The target is ATP synthase subunit delta from Nocardioidaceae.

Target sequence: MRGISAKSLVDVLAAVDAAKGKAGDLGAELFGVVSTLDGAPALRRVLTDPSTEAEAKVGLAKQVFGGQIGADTLTVLNAAVSGRWASMRDLTDGLETAGVAAEVAAADAAGELDALETELFEVERIVRSDADLRQVVSDRGIPADAKGALLASILEGKVTGATLALATQAAAARTGSFEKVLSTFGETVAARRSRLLAEVRVAYDLADAEKTRLAKALAKKYGRDVHLNIVVDPSVVGGIAVSVGDEVVDGTMSTRLEVARRRLAG

Starting nanobody, numbered sequentially along the chain: QVQLVESGGGLVQPGGSLRLSCVDSRSSIIISRTNWYRQAPGKERELVAALIFPGRTKYADSVKGRFTISRDNAKNTVYLQMRDLKPEDTAVYYCNLRIFASREPDPWGQGTQVTVSS

The predicted pose of the binder on its target:
């Protein structure tokens, strides 16, 4: 995903991060939205039409989905429909990516990230080792919900909820074969484990736009994705202090401090 | 333990009909396919019909149009409806399950005799 769609995806993923994995249903609800949109081309067209006002798209999304999804899911969906997408497909692929990120974040919050990584590998191995199961998951004539129900029946009670949700979604094979999609989800889990954590101590809480800019600046500096843990501490001299791991952030701080200071001072 | 019980065999005249049943006692097991095989005296077992998840069917050429496989999920029973029976259909008929992701041997029933008098 590239260009304007990639920019919109960043905003969608920021909304997922803001939910902090507290809504256990966020991933499942996003996958449900993707499924509905895959079956509704007219709705996808309206929600991606750049000539339609963002407020109108948000209103339509709430009208269609608002009674079926929670507040956190609606917030993520609103971020998606407010963004610009190069195609209708990029919107739904972006929402699927958000659902995956939500499941991975929920597993991380539950201390289940290691289990999730191991279990995704085991699911791939189970499917690879059973010729009948391989045939079913690869058969485009079999509906995705039937494949998902089959995997659920095999896996239920044996894997974490995140593993079951991701294996079920991989059976939809939206972005490639089951095996390719499941491998991609495993890469997302691995990236979560490798993501740098930054503690940001500030005198006043940062606006979402400021958080996004700071995370991007740190990611550019370190060559890896950065997750911000914001600690509001009125005693912070200079308005902001940033550390990544055990390391205090060096002299490139001046640009990021200027942005944060400008926003915090008013 | 898996317990498969075939029934419905018997003696029938050419052109007659029989319905074989295979009862599967395990409702929590995910079955990839249910097969009907037959074995005539001095011959190897041959596949006659299969019911393949999620509901596809396959038939041996020798029985197409005459035999129909179906499942009643509420009773965990698979049926083989045999019509227009011929002397060459005389055999012991067996049902067999393949179970998704199982490491156990595929279970077989004991068989039911079908005899078509010439």
């Amino acid at each position: 995903m590239r260009g304007i769609s990639a920019k919109s995806l960043v905003d969608v993923l920021a909304a997922v991060d803001a939910a902090k994995g507290k809504a256990g249903d966020l991933g499942a609800e996003l996958f449900g939205v993707v499924s509905t949109l895959d079956g509704a081309p007219a709705l996808r067209r309206v929600l991606t039409d750049p000539s339609t006002e963002a407020e109108a798209k948000v209103g339509l999304a709430k009208q269609v989905f608002g009674g079926q999804i929670g507040a956190d899911t609606l917030t993520v969906l609103n971020a998606a429909v407010s963004g610009r997408w190069a195609s209708m497909r990029d919107l739904t692929d972006g929402l699927e990516t958000a659902g995956v990120a939500a499941e991975v974040a929920a597993a991380d919050a539950a201390g289940e990230l290691d289990a999730l990584e191991t279990e995704l590998f085991e699911v791939e191995r189970i499917v690879r080792s059973d010729a009948d199961l391989r045939q079913v998951v690869s058969d485009r004539g079999i509906p995705a919900d039937a494949k998902g129900a089959l995997l659920a029946s095999i896996l239920e009670g044996k894997v974490t909820g995140a593993t079951l949700a991701l294996a079920t979604q991989a059976a939809a094979a939206r972005t490639g074969s089951f095996e390719k999609v499941l491998s991609t989800f495993g890469e997302t889990v691995a990236a979560r484990r490798s993501r740098l954590l930054a503690e940001v101590r500030v005198a006043y809480d940062l606006a979402d736009a400021e958080k996004t800019r700071l995370a991007k600046a740190l990611a550019k500096k370190y060559g890896r994705d950065v997750h911000l843990n914001i600690v509001v501490d009125p005693s912070v001299v200079g308005g902001i202090a940033v550390s990544v791991g055990d390391e205090v952030v060096d002299g490139t701080m001046s640009t990021r401090l200027e942005v944060a200071r400008r926003r915090l001072a008013g | 333990q898996v317990q498969l019980v075939e029934s419905g065999g018997g003696l029938v005249q050419p052109g007659g009909s029989l319905r074989l049943s295979c009862v599967d006692s395990r409702s929590s097991i995910i079955i990839s396919r249910t097969n009907w095989y037959r074995q005539a005296p001095g011959k190897e077992r041959e596949l006659v019909a299969a019911l393949i998840f999620p509901g596809r069917t396959k038939y041996a050429d020798s029985v197409k149009g005459r035999f129909t496989i179906s499942r009643d999920n509420a009773k965990n029973t698979v049926y083989l409806q045999m019509r227009d029976l011929k002397p060459e259909d005389t055999a012991v008929y067996y049902c067999n399950l393949r179970i998704f992701a199982s490491r156990e041997p595929d279970p077989w029933g004991q068989g039911t005799q079908v005899t078509v008098s010439s």

Every structure and every verdict on binding here comes from computation, not from experiment.

## Mutant 1: position 102

Changing the nanobody's serine 102 to aspartate, in CDR3, is strongly disfavored by the calculation. The serine only grazes the target's Asp130, and the mutant cannot be placed reliably on the target. Repulsion between the two aspartates is a plausible cause. The starting design remains the current lead.

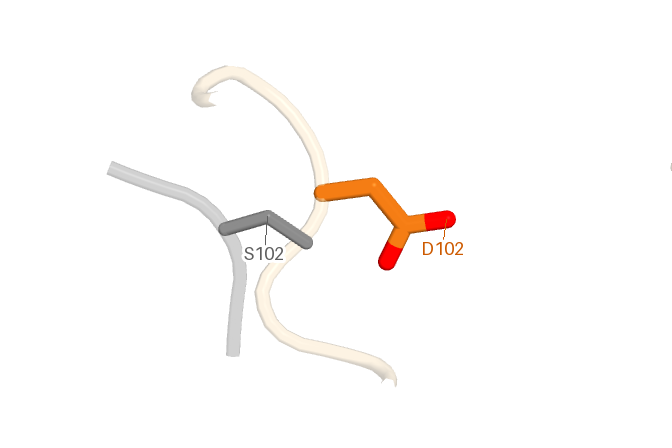
Serine 102 to aspartate is overlaid on the starting pose, with the old side chain gray and the new one orange; target residues, blue in these close-ups, are too distant to appear here. Each close-up shows one of several predicted models, with close polar atoms joined by dashes; the text follows the consensus of the predictions, so the two can differ.

## Mutant 2: positions 32, 53, 101 and 104

Serine 32 to alanine, phenylalanine 53 to tyrosine, alanine 101 to glycine and glutamate 104 to aspartate together rank far worse, leaving no trustworthy binding mode. In the current lead, Ser32 hydrogen-bonds to target Asp132, Phe53 lies against target Val136 and Leu150, and the backbone of Ala101 bonds to target Asp130. Glu104 has no lasting contact. Losing the serine hydroxyl or bringing a new one to a hydrophobic patch could each hurt, but the effects cannot be separated.

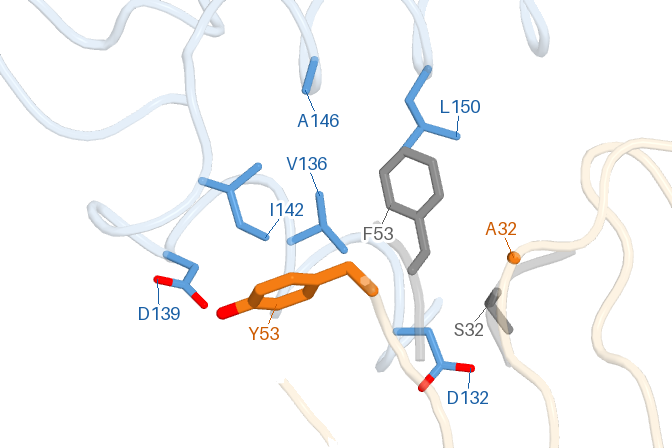
Phenylalanine 53 to tyrosine and serine 32 to alanine are overlaid on the starting pose, near target Asp132, Val136 and Leu150.

## Mutant 3: positions 53 and 100

Pairing phenylalanine 53 to proline with phenylalanine 100 to isoleucine is predicted to be severely damaging. Phe100, in CDR3, spans the target's Asp132, Leu133, Val136, Leu150 and Ile154, sharing a largely hydrophobic helical surface with Phe53 from CDR2. No dependable complex emerges, perhaps because the smaller replacements leave too much of that surface uncovered.

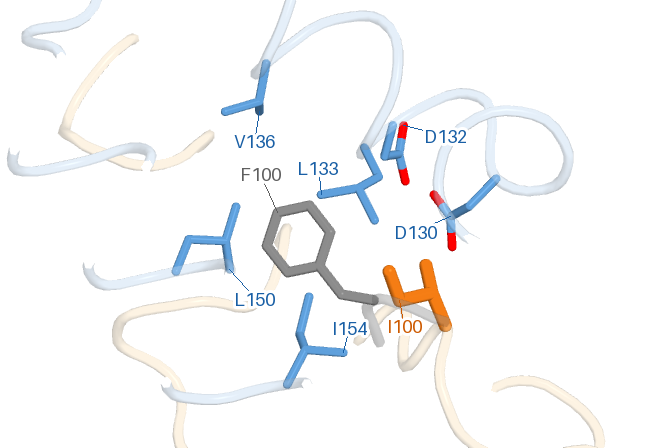
Phenylalanine 100 to isoleucine is overlaid on the starting pose, beside target Leu133, Val136, Leu150 and Ile154.

## Mutant 4: positions 53, 54, 56 and 100

The calculation heavily disfavors the combination of phenylalanine 53 to leucine, proline 54 to isoleucine, arginine 56 to glutamine and phenylalanine 100 to proline. Both rings go again, along with the proline that touches target Ile142 and the charge that pairs with target Asp139. Proline at 100 may also distort CDR3. The placement becomes too uncertain to say which matters most.

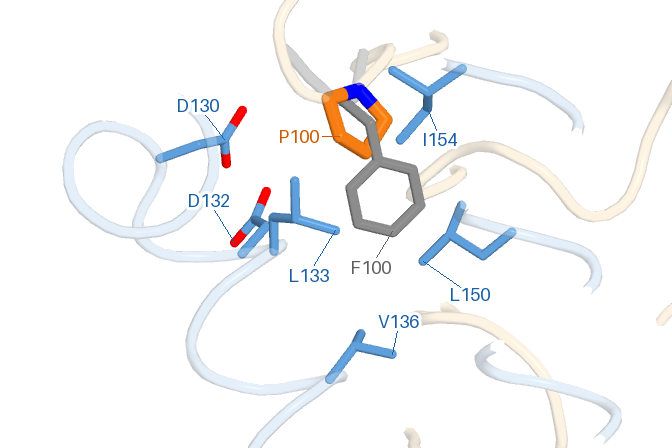
Phenylalanine 100 to proline is shown with target Leu133, Val136, Leu150 and Ile154.

## Mutant 5: position 55

With glycine 55 to glutamate, the nanobody ranks better, and this mutant becomes the current lead. Neither residue holds a steady contact with the target in these models, so the contacts do not explain the gain. Replacing a flexible glycine might restrict the CDR2 loop, though that is conjecture.

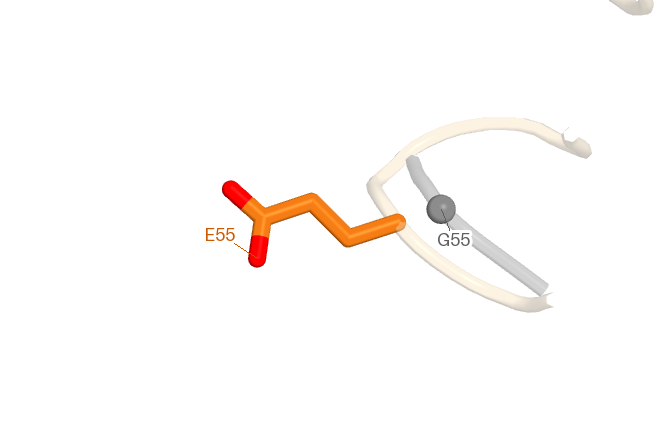
Glycine 55 to glutamate is shown, with no target residue near enough to draw.

## Mutant 6: positions 32, 53, 98 and 101

Serine 32 to glycine, phenylalanine 53 to tyrosine, arginine 98 to alanine and alanine 101 to leucine are jointly predicted to destabilize the complex greatly. The mutant finds no convincing position. It removes both the hydrogen bond from Ser32 and the salt bridge from Arg98 to target Asp132, which may leave that carboxylate short of partners. Tyr53 also appeared in mutant 2, but neither case tests it alone.

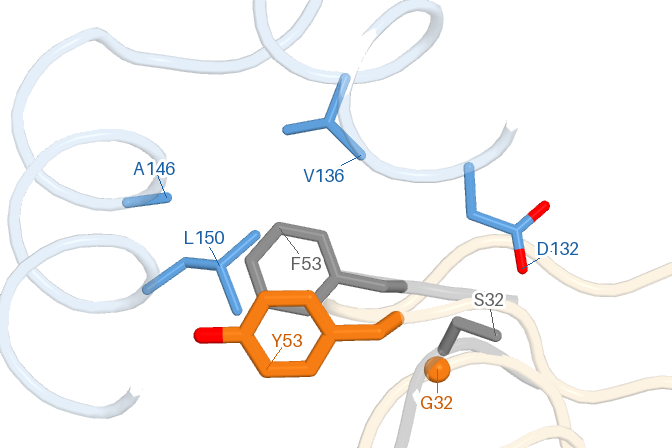
Phenylalanine 53 to tyrosine and serine 32 to glycine are overlaid on the current lead's pose, near target Asp132, Val136 and Leu150.

## Mutant 7: positions 53 and 56

Phenylalanine 53 to valine, together with arginine 56 to tryptophan, is favored by the calculation and gives the new current lead. The nanobody shifts on the target. Val53 keeps contact with target Leu150 and exchanges Val136 for Ile142. Trp56 gives up the salt bridge to target Asp139 and covers Asp132, Val136 and Ile142. The large ring in CDR2 has effectively moved, which may be why a smaller residue at 53 is acceptable here.

In CDR1, Ile31 now reaches target Ser153 and Ile154, and Arg33 forms a salt bridge with target Asp132 as Ser32 leaves it. The nanobody's Pro54 loses touch with target Ile142.

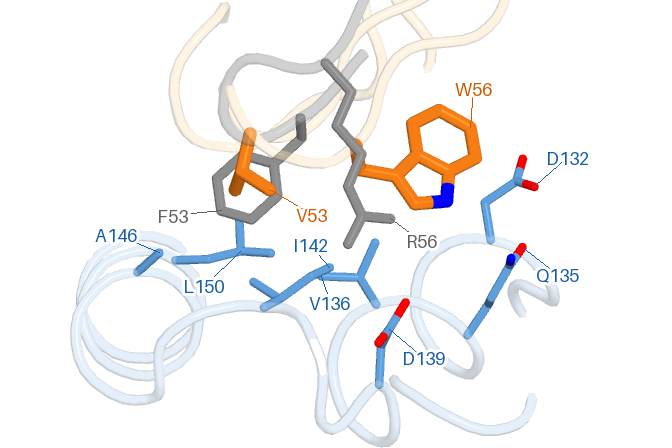
Phenylalanine 53 to valine and arginine 56 to tryptophan are shown with target Asp132, Val136, Asp139, Ile142 and Leu150.

## Mutant 8: position 33

Arginine 33 to isoleucine ranks far worse than the current lead. It removes the newly formed salt bridge to target Asp132, and the model no longer settles on a reliable arrangement. As this is a lone change, it is good evidence that position 33 matters, most likely because the acidic surface opposite needs a positive partner.

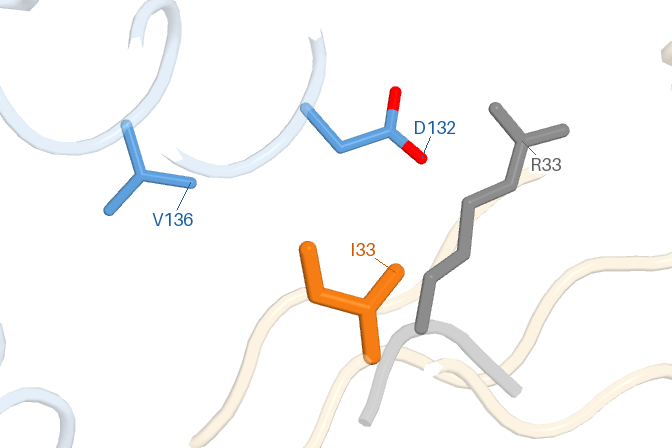
Arginine 33 to isoleucine is shown beside target Asp132 and Val136.

## Mutant 9: position 100

The change of phenylalanine 100 to tyrosine is predicted to stabilize the complex, and it is carried forward. The ring retains its contacts with target Asp130, Leu133 and Ile154, adds Ile126, and gains a hydrogen bond to Asp130. Tyrosine seems suited to this boundary between hydrophobic and acidic surface because it can serve both.

Nearby, Arg33 adds a salt bridge to target Asp130 and Ile52 meets target Leu133. The gain comes despite Ile31, Trp56 and Arg98 losing their respective contacts with target Ile154, Ile142 and Asp132.

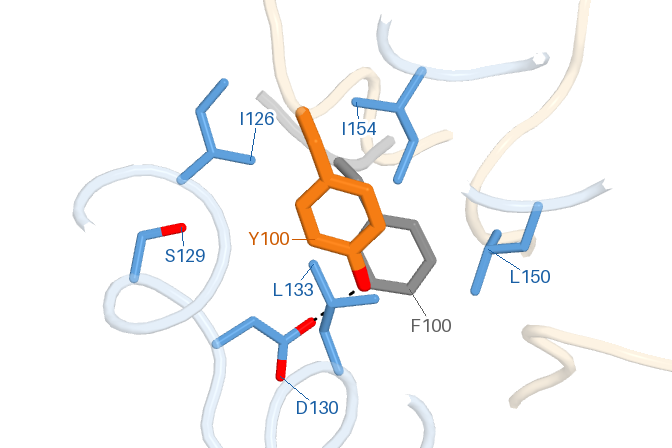
Phenylalanine 100 to tyrosine is shown among target Ile126, Asp130, Leu133 and Ile154.

## Mutant 10: positions 30, 31, 33 and 101

Isoleucine 30 to serine, isoleucine 31 to alanine, arginine 33 to lysine and alanine 101 to tryptophan are predicted to be advantageous as a set, and all enter the current lead. Ser30 hydrogen-bonds to target Ser153, which the isoleucine simply rested against. The smaller Ala31 sits close to target Ser153 and Ile154, and Lys33 preserves the salt bridges to target Asp130 and Asp132.

Trp101 trades a backbone hydrogen bond to target Lys158 for broad contact with Ile126, Leu155, Lys158 and Val159, while Ile52 slips off target Leu133. No single change can take the credit.

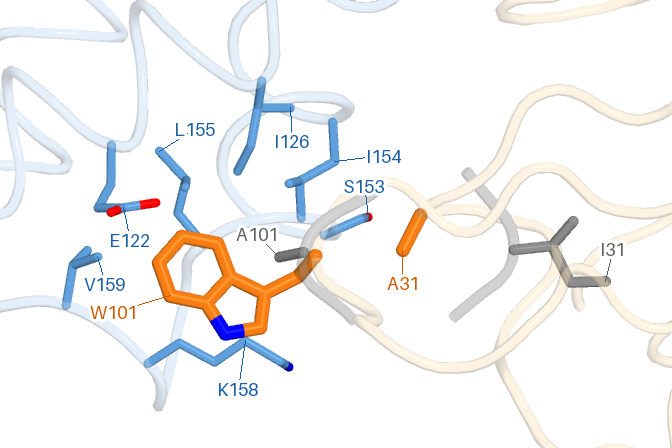
Alanine 101 to tryptophan and isoleucine 31 to alanine are shown with target Ile126, Ser153, Ile154, Leu155, Lys158 and Val159.

## Mutant 11: position 101

Tryptophan 101 to glycine is predicted to be tolerated, ranking about level with the current lead, which is retained. Glycine only brushes target Ile126 and Lys158, and Tyr100 also loses contact with Ile126. The tryptophan's extensive contacts thus appear to contribute little, suggesting that the previous gain owes more to the CDR1 changes.

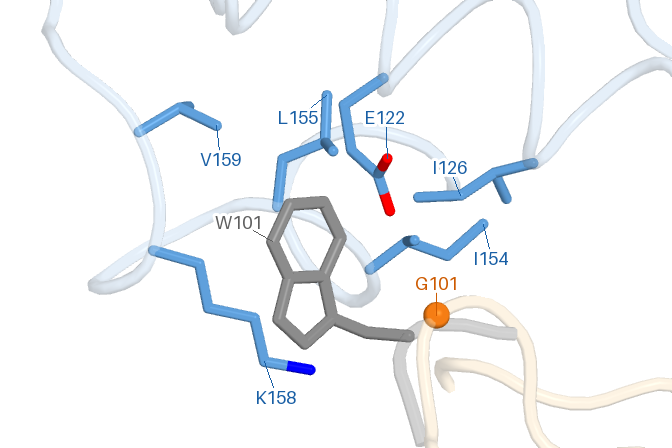
Tryptophan 101 to glycine is shown opposite target Ile126, Leu155, Lys158 and Val159.

## Mutant 12: positions 30, 55, 56 and 101

Combining serine 30 to isoleucine, glutamate 55 to glycine, tryptophan 56 to arginine and tryptophan 101 to glycine ranks far worse and yields no credible complex. Gly101 was tolerated alone, so suspicion falls on the three returns to starting residues. They remove the Ser30 hydrogen bond to target Ser153, the Trp56 cover over target Asp132 and Val136, and the contacts that Glu55 now makes with target Ile142 and Pro143.

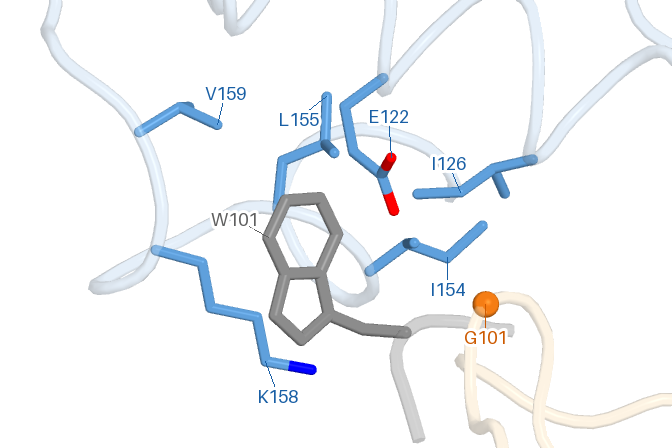
Tryptophan 101 to glycine, one of this mutant's changes, is shown with target Ile126, Leu155, Lys158 and Val159.

## Mutant 13: position 98

The calculation is essentially indifferent to arginine 98 to tyrosine, and the current lead keeps arginine. Either side chain hydrogen-bonds to target Ser129, so the positive charge seems dispensable in this pose. Added contacts from Ile52, Trp101 and Arg103 to target Leu133, Glu122 and Ile126, respectively, bring no clear predicted benefit.

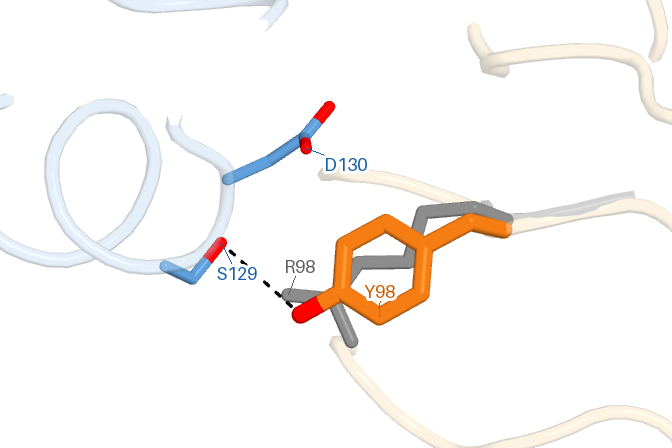
Arginine 98 to tyrosine is shown beside target Ser129 and Asp130.

## Mutant 14: position 30

Serine 30 to asparagine leaves the ranking about the same and is not adopted. Asparagine still touches target Ser153 but loses the hydrogen bond. That bond therefore looks optional, at least when another modestly sized polar residue fills the space.

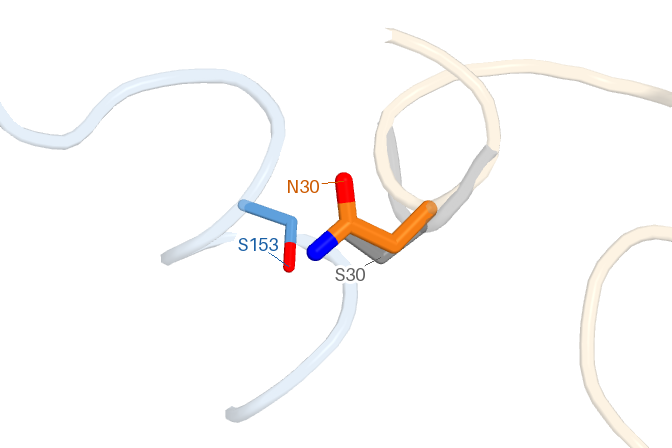
Serine 30 to asparagine is shown next to target Ser153.

## Mutant 15: positions 56 and 100

Tryptophan 56 to arginine with tyrosine 100 to leucine is predicted to destabilize the complex substantially. Leu100 still touches target Ile126 and Asp130, but loses Leu133, Ile154 and the hydrogen bond. Arg56 stays on target Val136, hydrogen-bonds to Gln135 and regains the Asp139 salt bridge.

Arg98 replaces Lys33 as the partner of target Asp130, while Ala31 and Glu55 withdraw from target Ser153 and Ile142. The new polar pairings apparently cannot compensate for the loss of both aromatic side chains.

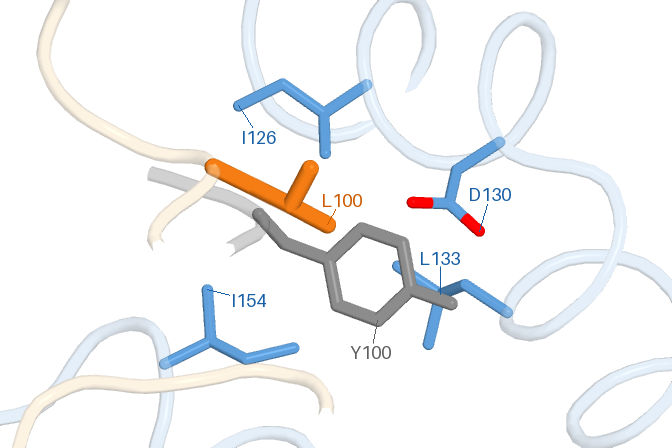
Tyrosine 100 to leucine is shown with target Ile126, Asp130, Leu133 and Ile154.

## Mutant 16: positions 52 and 100

Isoleucine 52 to valine plus tyrosine 100 to leucine is strongly disfavored. The shorter Val52 keeps target Asp132 and Val136 but no longer reaches Leu150. This time Leu100 holds target Leu133 and Ile154 while losing Ile126 and Asp130.

Ala31 also leaves target Ile154, and extra contacts from Lys33 to the target's aspartates and from Trp56 to target Gln135 do not make up the deficit. Leucine is never tested alone at 100, but in both mutants it covers only part of the tyrosine's site.

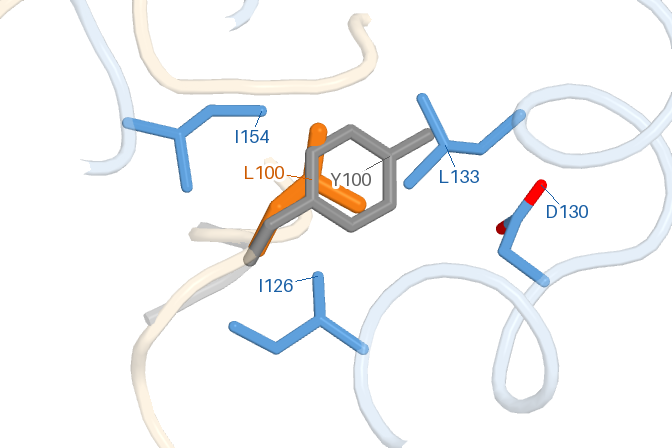
Tyrosine 100 to leucine, here accompanying the change at 52, is shown with target Ile126, Asp130, Leu133 and Ile154.

## Mutant 17: positions 52, 56, 100 and 101

Isoleucine 52 to aspartate, tryptophan 56 to tyrosine, tyrosine 100 to glutamine and tryptophan 101 to glutamine together rank far worse, with no reliable placement. Asp52 brings negative charge to a spot bordered by target Asp132, Val136 and Leu150, and Gln100 removes the ring from target Leu133 and Ile154. These seem likelier causes than the aromatic exchange at 56 or the change at the permissive position 101, though none is isolated.

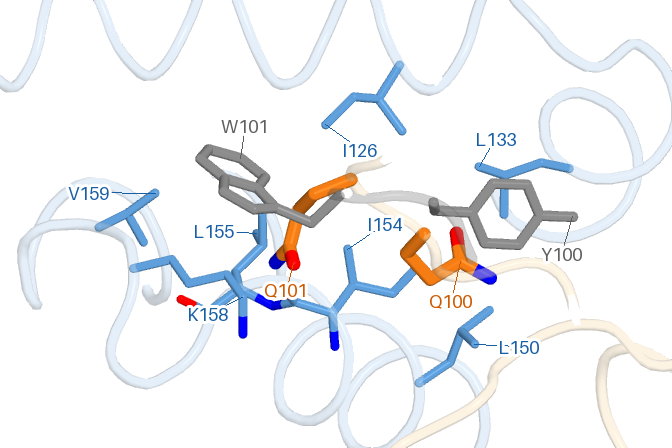
Tryptophan 101 to glutamine and tyrosine 100 to glutamine are overlaid on the current lead's pose, near target Ile126, Leu133, Ile154 and Lys158.

## What the predictions favor

The best design overall is mutant 10, which also carries the changes from mutants 5, 7 and 9. It ranks far better than the start, and its interface is predicted with confidence.

Final sequence: QVQLVESGGGLVQPGGSLRLSCVDSRSSISASKTNWYRQAPGKERELVAALIVPEWTKYADSVKGRFTISRDNAKNTVYLQMRDLKPEDTAVYYCNLRIYWSREPDPWGQGTQVTVSS

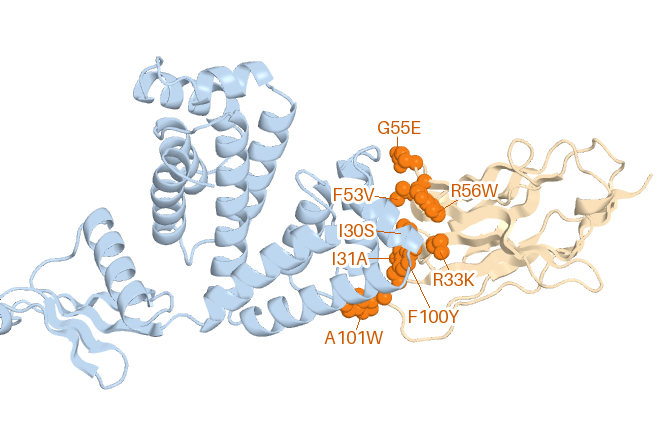
The final complex is shown with the target pale blue, the nanobody pale orange and the side chains that differ from the start as orange spheres.

The predictions favor a binder that covers the target's hydrophobic helical surface while supplying partners for Asp130 and Asp132. The clearest preferences are a positive side chain at nanobody position 33, either lysine or arginine, and tyrosine at 100, which bridges target Ile126, Leu133 and Ile154 to Asp130. The nanobody's Lys58 also pairs with target Asp132.

In CDR2, the favored arrangement has Ile52, Val53 and Trp56 collectively covering target Val136, Ile142 and Leu150, with Glu55 against target Ile142 and Pro143. Smaller residues at 30 and 31 suit the area around target Ser153 and Ile154. Apart from Glu55, the evidence for these choices comes mainly from combined changes. There is latitude at 30 for serine or asparagine, at 98 for arginine or tyrosine, and at 101 for tryptophan or glycine.

The calculations argue against losing the charge at 33, and against aspartate at 102, at least in the starting pose. Every mutant without an aromatic ring at 100 ranks far worse, as does every one that shortens Ile52 or restores arginine at 56, although each of these also carries other changes.